The surface of Vibrio quinol monooxygenase covered by this antibody Fv is made of helices, strands and connecting loops, with aromatic and aliphatic side chains lying among charged ones. Every structure and binding outcome described here is computed rather than measured.

Target sequence: MIHLTATFHAQPGKEQELKEVLTRALEPTRNEEGCVRYQLFQDKDNACHFVFQEQFKDQQAFELHGKTEHFALLISQIDNLLECEPKLVFFDEL

Starting Fv: VH: QITLKESGPTLVKPTQTLTLTCTVSGFLNGLYDKHWIRQPPGKALEWLGVIESEGKKSYNAAFMSRLTITKDNSKNQVVLTMNNMDPVDTATYYCARASIYDKAFDYWGQGTLVTVSS VL: DIQMTQSPSSLSASVGDRVTITCKASQDISDYFAWYQQKPGKAPKLLIYDATTRQTGVPDRFSGSGYGTDFTFTISSLQPEDIATYFCQQSDSYPYTFGQGTKLEIK

The two are predicted to dock like this:
Amino acid sequence: MIHLTATFHAQPGKEQELKEVLTRALEPTRNEEGCVRYQLFQDKDNACHFVFQEQFKDQQAFELHGKTEHFALLISQIDNLLECEPKLVFFDEL
Amino acid sequence: QITLKESGPTLVKPTQTLTLTCTVSGFLNGLYDKHWIRQPPGKALEWLGVIESEGKKSYNAAFMSRLTITKDNSKNQVVLTMNNMDPVDTATYYCARASIYDKAFDYWGQGTLVTVSS
Amino acid sequence: DIQMTQSPSSLSASVGDRVTITCKASQDISDYFAWYQQKPGKAPKLLIYDATTRQTGVPDRFSGSGYGTDFTFTISSLQPEDIATYFCQQSDSYPYTFGQGTKLEIK
Repeated sequence: MIHLTATFHAQPGKEQELKEVLTRALEPTRNEEGCVRYQLFQDKDNACHFVFQEQFKDQQAFELHGKTEHFALLISQIDNLLECEPKLVFFDEL
Repeated sequence: QITLKESGPTLVKPTQTLTLTCTVSGFLNGLYDKHWIRQPPGKALEWLGVIESEGKKSYNAAFMSRLTITKDNSKNQVVLTMNNMDPVDTATYYCARASIYDKAFDYWGQGTLVTVSS
Repeated sequence: DIQMTQSPSSLSASVGDRVTITCKASQDISDYFAWYQQKPGKAPKLLIYDATTRQTGVPDRFSGSGYGTDFTFTISSLQPEDIATYFCQQSDSYPYTFGQGTKLEIK
């Protein structure tokens, strides 16, 4: 079981566009056989701050996610929308 | 538009420290690990080490006492420092990226030949 | 360290021939395996990753197969521009290691 968060920060004024782009990734990712959880959150106090909570069955499922067409599309669409590099953090479930 | 470019001295004297800089652009650095790999003339590629997207470093044990890899995200740069250079360290030095998802080196810099001689 | 044993070390073939290169890992690396092409004076170019997946822009005549310890690279119909050295690589564990290469020449 692979658990991670992915954090994205929109440039000021780009938060609505980033929200739309990130939201479009939800259904295709949830349809991946190995996807267990894929949720998107927007910070209540900072509209530019977004977090995915992600869970995949195993390392292979996580790697396959990064090779999908919908992931490639997501990456191409966010390149000009971000204030800084996205941050991924991997977790152990307690 | 994805580029990696090595820069630094092409001639180094024995015992000196080599410093090479890899300047990267055109991709989301947080999704890629940056590696240093060298190729002695006419010989196989040798993996030197990596700085992972989150900052963790790993070095080839054969070189680890002499290697440091650092990054400066504000300049999109990854820096290799190799102490106590010897003529056997003469090689073309490459930086390359690997996706955190597939671990293959899909983009390489053009390489820089570093000659170590007195 | 995982040793990658590549064979043959050199190979001569005619245009249109089927070319096969093999690589053996000293331990099971599943599919954490890639093939590269390197032309003189150039950086390596990724052809195949995950043992079997062709990189974007790589012609269909290039293919890879294998899993575990035994891997095969094939050019189905050799072209003049395929003259190069070919390397295998494992990415299962650090240090990543490469085969010694196969120099491919046209007869």

Numbering is sequential along each chain and follows no antibody scheme. Binder residues are marked heavy or light. Each candidate is made from, and compared with, the best design so far, called the parent.

The first candidate carries heavy Leu28Lys/light Tyr32Ser, in CDR-H1 and CDR-L1. The parent has no reliable placement on the target, so neither original residue has assignable contacts. The pair is predicted to weaken the association. The candidate's placement is also uncertain, leaving the loss unexplained and attributable to neither mutation alone.

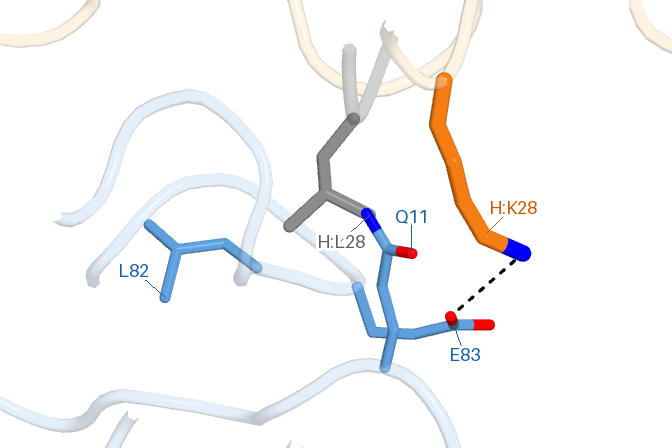
Heavy Leu28Lys near target Gln11, Leu82 and Glu83, with the parent laid onto the new pose (old side chain gray, new orange, target residues blue). Only one of the repeated predictions is pictured each time, with dashes for its possible hydrogen bonds; the description keeps to bonds found in a majority of the models.

Heavy Leu31Val/light Tyr49Val shrinks a CDR-H1 residue and a framework residue, again without known partners. The combination is likely detrimental to binding. No dependable structure emerges to say why, and the starting design remains the parent.

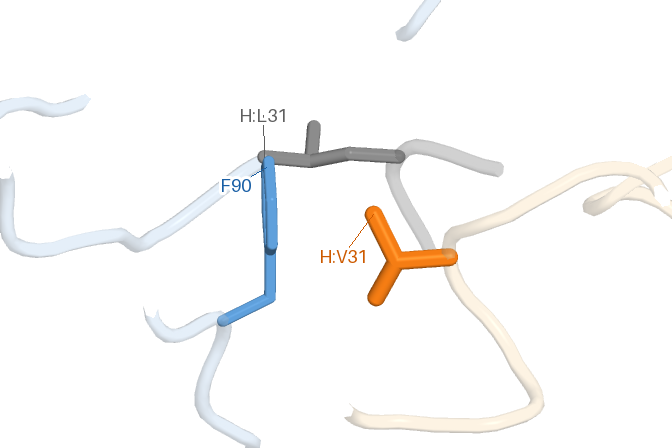
Heavy Leu31Val near target Phe90, with the parent laid onto the new pose.

Heavy Asn29Gln lengthens a CDR-H1 amide side chain whose contacts are undefined. With it in place, the target is predicted to be engaged better. The complex now has a credible geometry, in which heavy Gln29 rests against target Glu85 and hydrogen-bonds to it through the binder's backbone. The extra methylene may help the loop settle beside the glutamate. This candidate becomes the parent.

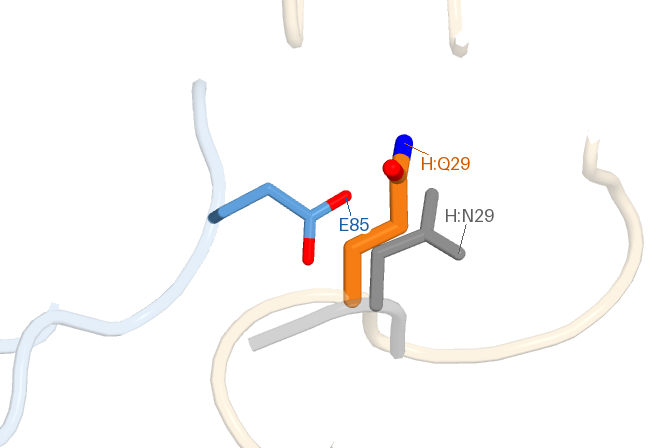
Heavy Asn29Gln beside target Glu85.

Light Asp50Glu alters a CDR-L2 residue that forms a salt bridge with target Lys67. The candidate is a weaker predicted binder than the parent and is set aside. It can no longer be placed with confidence. Since the charge is conserved, the reach of the carboxylate probably matters.

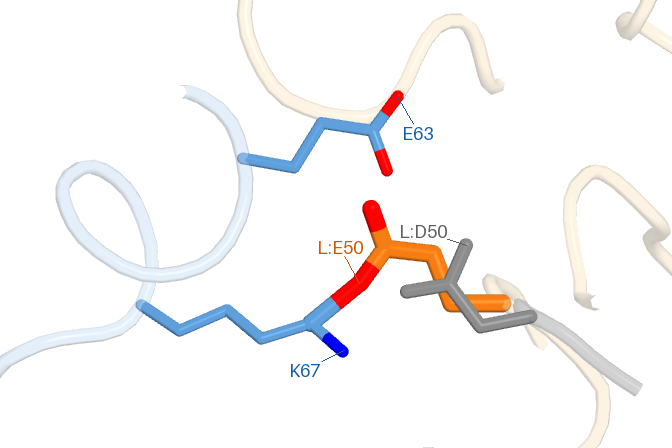
Light Asp50Glu with target Glu63 and Lys67.

Heavy Gly30Ser adds a side chain to a CDR-H1 residue whose backbone hydrogen-bonds to target Glu85. The Fv is now expected to bind more readily. Serine keeps that bond and adds hydrogen bonds to target Glu85 and the backbone of target Pro86. A small hydroxyl, able to donate to carboxylate or carbonyl oxygen, seems well matched to this loop. The mutation is carried forward.

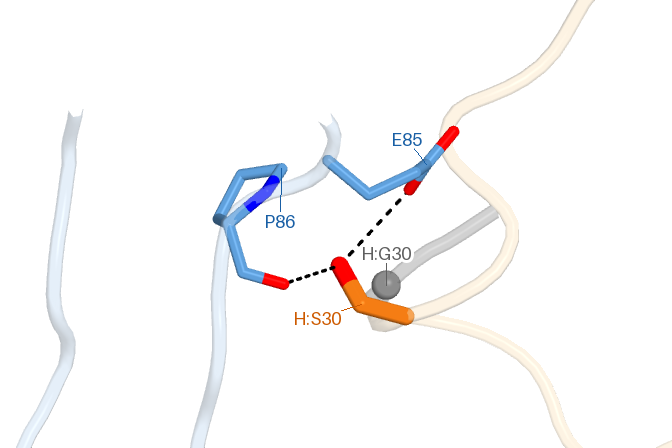
Heavy Gly30Ser with target Glu85 and Pro86.

Heavy Leu31Ile reshapes a side chain that lies against target Ile75 and Leu88. The modelled complex is far less tight than the parent's, and leucine stays. The binding geometry becomes uncertain. The isomers share their size and nonpolar character, so the likely difficulty is shape: isoleucine branches next to the backbone, where it may crowd the loop.

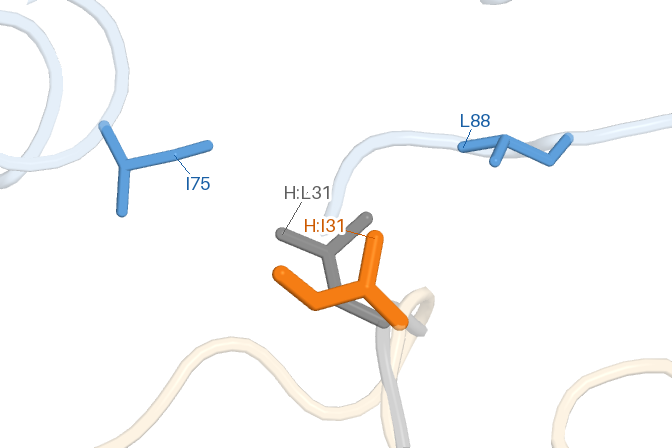
Heavy Leu31Ile with target Ile75 and Leu88.

Heavy Ser30Asn/Leu31Pro replaces both the serine bonded to target Glu85 and Pro86 and the leucine touching target Ile75 and Leu88. The pair greatly weakens the predicted association and is dropped. No trustworthy contacts can be assigned. Proline may distort the loop, and asparagine may fit poorly where the hydroxyl sat, but their effects cannot be separated.

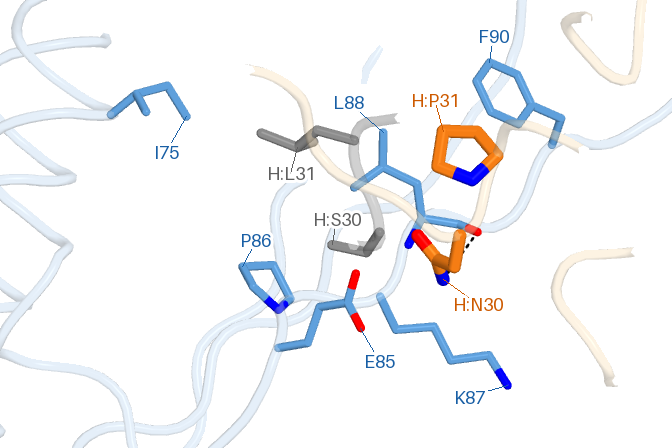
Heavy Ser30Asn/Leu31Pro with target Ile75, Glu85, Pro86, Lys87, Leu88 and Phe90.

In CDR-H3, heavy Tyr101Val replaces a ring nestled against target Phe62, His65, Gly66 and Phe71. It is likely very detrimental to binding, and the parent stands. The Fv loses its well-defined position, plausibly because valine is too short to cover this helical patch and offers no flat aromatic face.

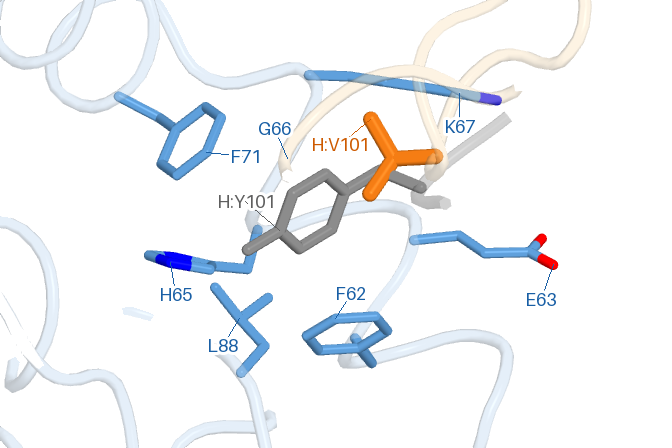
Heavy Tyr101Val amid target residues including Phe62, His65, Gly66 and Phe71.

Heavy Leu31Phe/Ser53Ile changes the leucine against target Ile75 and Leu88, together with a CDR-H2 serine that has no persistent partner. With both in place, the target is predicted to be engaged far better. Heavy Phe31 keeps the leucine's partners and reaches target Phe71, while heavy Ile53 meets target Leu88. Elsewhere, heavy Glu54 gains contact with target Val89, and heavy Leu28 leaves target Pro86. Fuller burial of the hydrophobic surface probably explains the gain, though neither mutation can be credited alone. Both pass into the new parent.

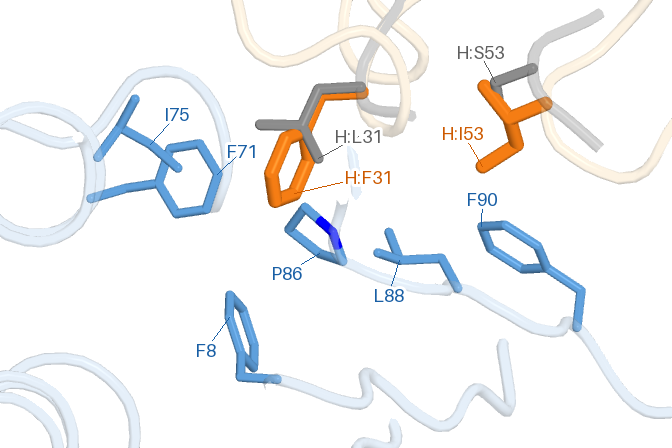
Heavy Leu31Phe/Ser53Ile amid target residues including Phe71, Ile75 and Leu88.

Heavy Tyr101Lys puts a flexible cation in place of the ring, which in this parent touches target Phe62, Glu63, His65, Gly66 and Phe71. The result is a much weaker predicted binder, which is not kept. The Fv shifts, and the lysine only grazes target Lys67, Glu69 and Ala72. Heavy Ile53 trades target Leu88 for Phe62, heavy Glu54 leaves target Val89, and light Tyr32 loses its hydrogen bond to target Glu63. New contacts, of heavy Phe31 with target Phe8 and heavy Ile100 with target Gly66, apparently fail to compensate. The ring seems to hold the wider interface in register.

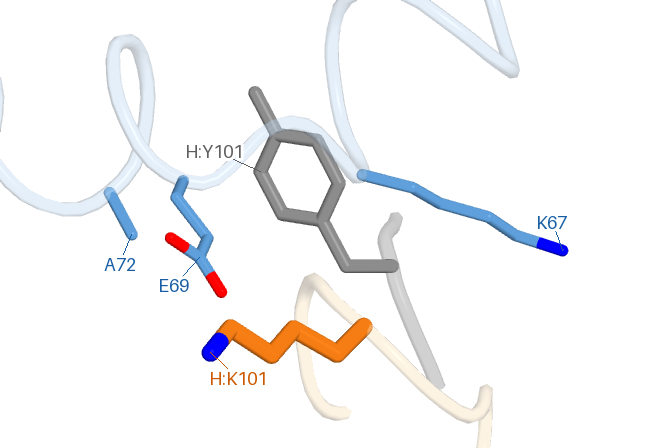
Heavy Tyr101Lys near target Lys67, Glu69 and Ala72, with the parent laid onto the new pose.

Heavy Ser30Asn/Ile100Asp alters the serine bonded to target Glu85 and Pro86 and a CDR-H3 isoleucine resting on target Phe62. The Fv is expected to bind far less readily, so the parent is retained. No reliable arrangement is found. Burying a carboxylate against phenylalanine could be costly, but so could losing the serine hydroxyl.

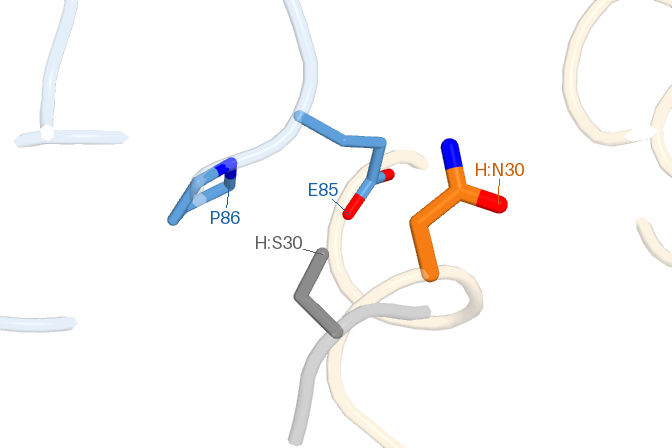
Heavy Ser30Asn near target Glu85 and Pro86, with the candidate laid onto the parent's pose.

Heavy Ser30Asp changes only that serine, with its bonds to target Glu85 and Pro86. The computed complex is much less tight, and serine stays. Aspartate touches target Pro86 and Lys87 and hydrogen-bonds to the backbone of target Leu88, while heavy Leu28 regains target Pro86. The serine's hydrogen bonds, however, are gone. A carboxylate cannot donate as a hydroxyl does, and it is probably repelled by target Glu85.

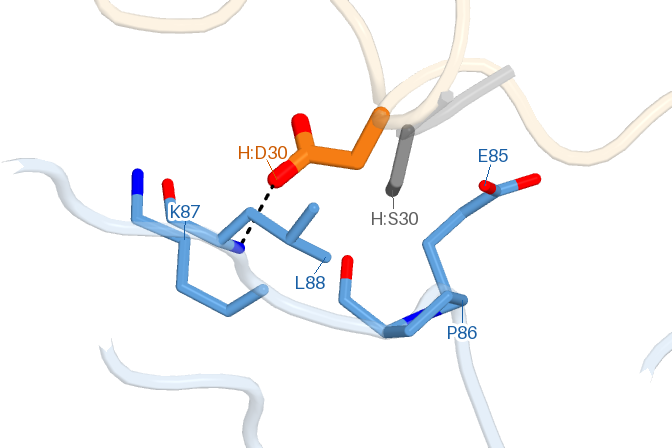
Heavy Ser30Asp with target Glu85, Pro86, Lys87 and Leu88.

Heavy Tyr101Met substitutes a flexible nonpolar chain for the ring on target Phe62, Glu63, His65, Gly66 and Phe71. It sharply weakens the predicted association and is set aside. Methionine retains target Phe62, Gly66 and Phe71 but misses the others. Heavy Ile100 gains target Phe90, yet light Tyr32 loses both its hydrogen bond and its packing with target Glu63, which now lies near the like charge of light Asp50. Hydrophobicity alone appears unable to replace the ring's breadth and rigidity.

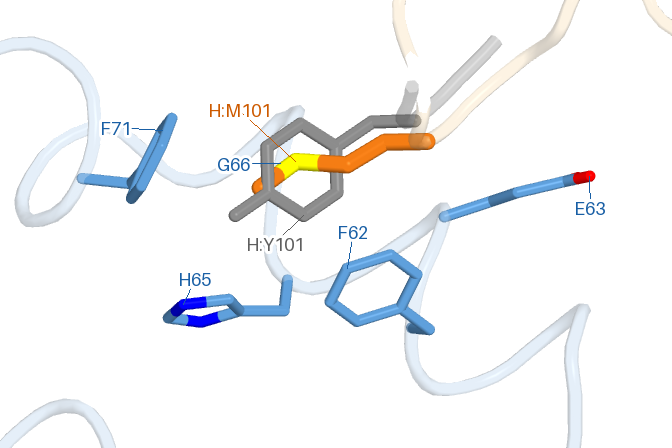
Heavy Tyr101Met with target Phe62, Glu63, His65, Gly66 and Phe71.

Light Tyr49His changes a framework residue that only brushes target Lys67. It is likely about neutral for binding, and the parent is kept. Histidine makes no lasting contact, which suggests that the tyrosine's glancing touch contributes little.

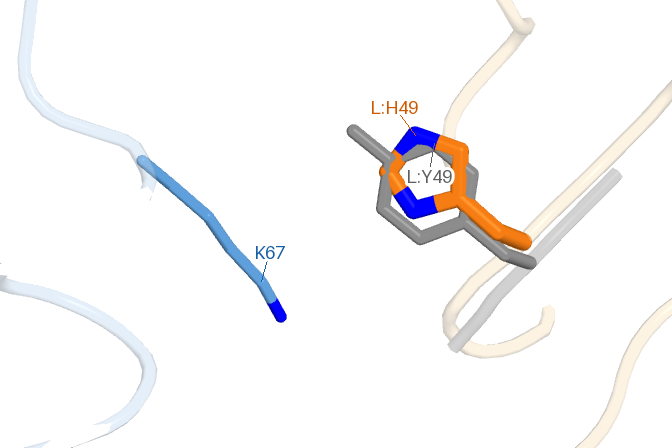
Light Tyr49His near target Lys67.

Heavy Tyr101Val recurs in the present parent, removing the ring from target Phe62, Glu63, His65, Gly66 and Phe71. With valine in place, predicted engagement is far worse, and tyrosine stays. The Fv again lacks a dependable position, so the packing added at heavy positions 31 and 53 seemingly cannot make up for the ring.

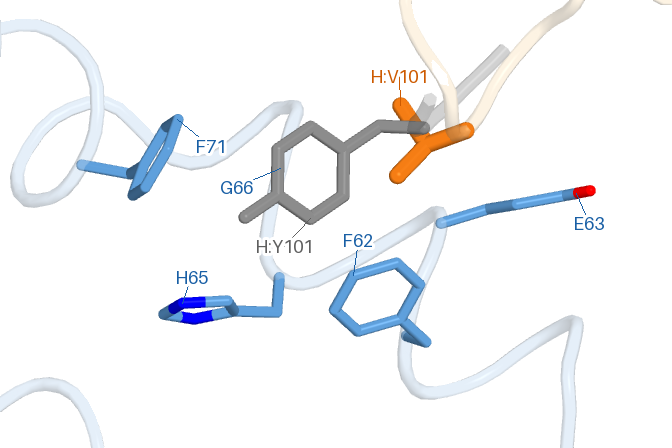
Heavy Tyr101Val with target Phe62, Glu63, His65, Gly66 and Phe71.

The best design of the series carries heavy Asn29Gln/Gly30Ser/Leu31Phe/Ser53Ile and an unchanged light chain. It is predicted to bind far better than the starting Fv, with a confidently modelled interface.

Final Fv: VH: QITLKESGPTLVKPTQTLTLTCTVSGFLQSFYDKHWIRQPPGKALEWLGVIEIEGKKSYNAAFMSRLTITKDNSKNQVVLTMNNMDPVDTATYYCARASIYDKAFDYWGQGTLVTVSS VL: DIQMTQSPSSLSASVGDRVTITCKASQDISDYFAWYQQKPGKAPKLLIYDATTRQTGVPDRFSGSGYGTDFTFTISSLQPEDIATYFCQQSDSYPYTFGQGTKLEIK

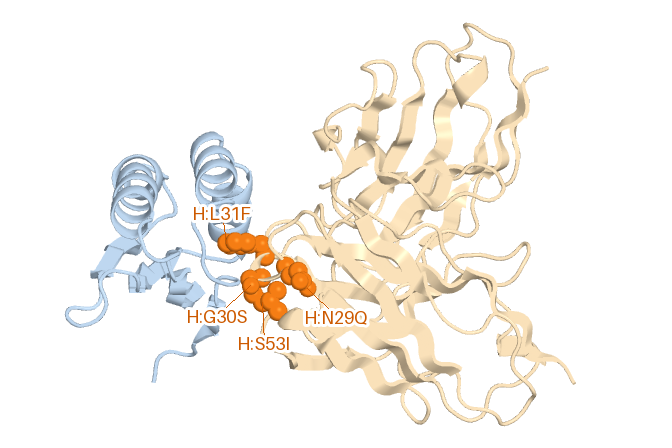
The whole final complex, with the target pale blue, the binder pale orange and side chains that differ from the start as orange spheres.

The predictions favor a binder that covers this target's nonpolar surface with aromatic and aliphatic side chains. Heavy Tyr101 spans the helical patch from target Phe62 to Phe71, and heavy Phe31 and Ile53, favored as a pair, converge on target Leu88. Further contacts, none tested by a single mutation, join heavy Leu28 to target Ile75, Ile78 and Leu82, heavy Ile100 to target Phe62, heavy Glu54 to target Val89 and Phe90, and light Tyr32 to target Glu63.

For the polar contacts, the predictions favor glutamine at heavy 29 and a small hydroxyl at heavy 30 beside target Glu85, and the short carboxylate of light Asp50 opposite target Lys67. Light 49 tolerates histidine. They disfavor valine, lysine or methionine in place of the heavy 101 ring, branching next to the backbone at heavy 31, a negative charge at heavy 30, and a longer acid at light 50.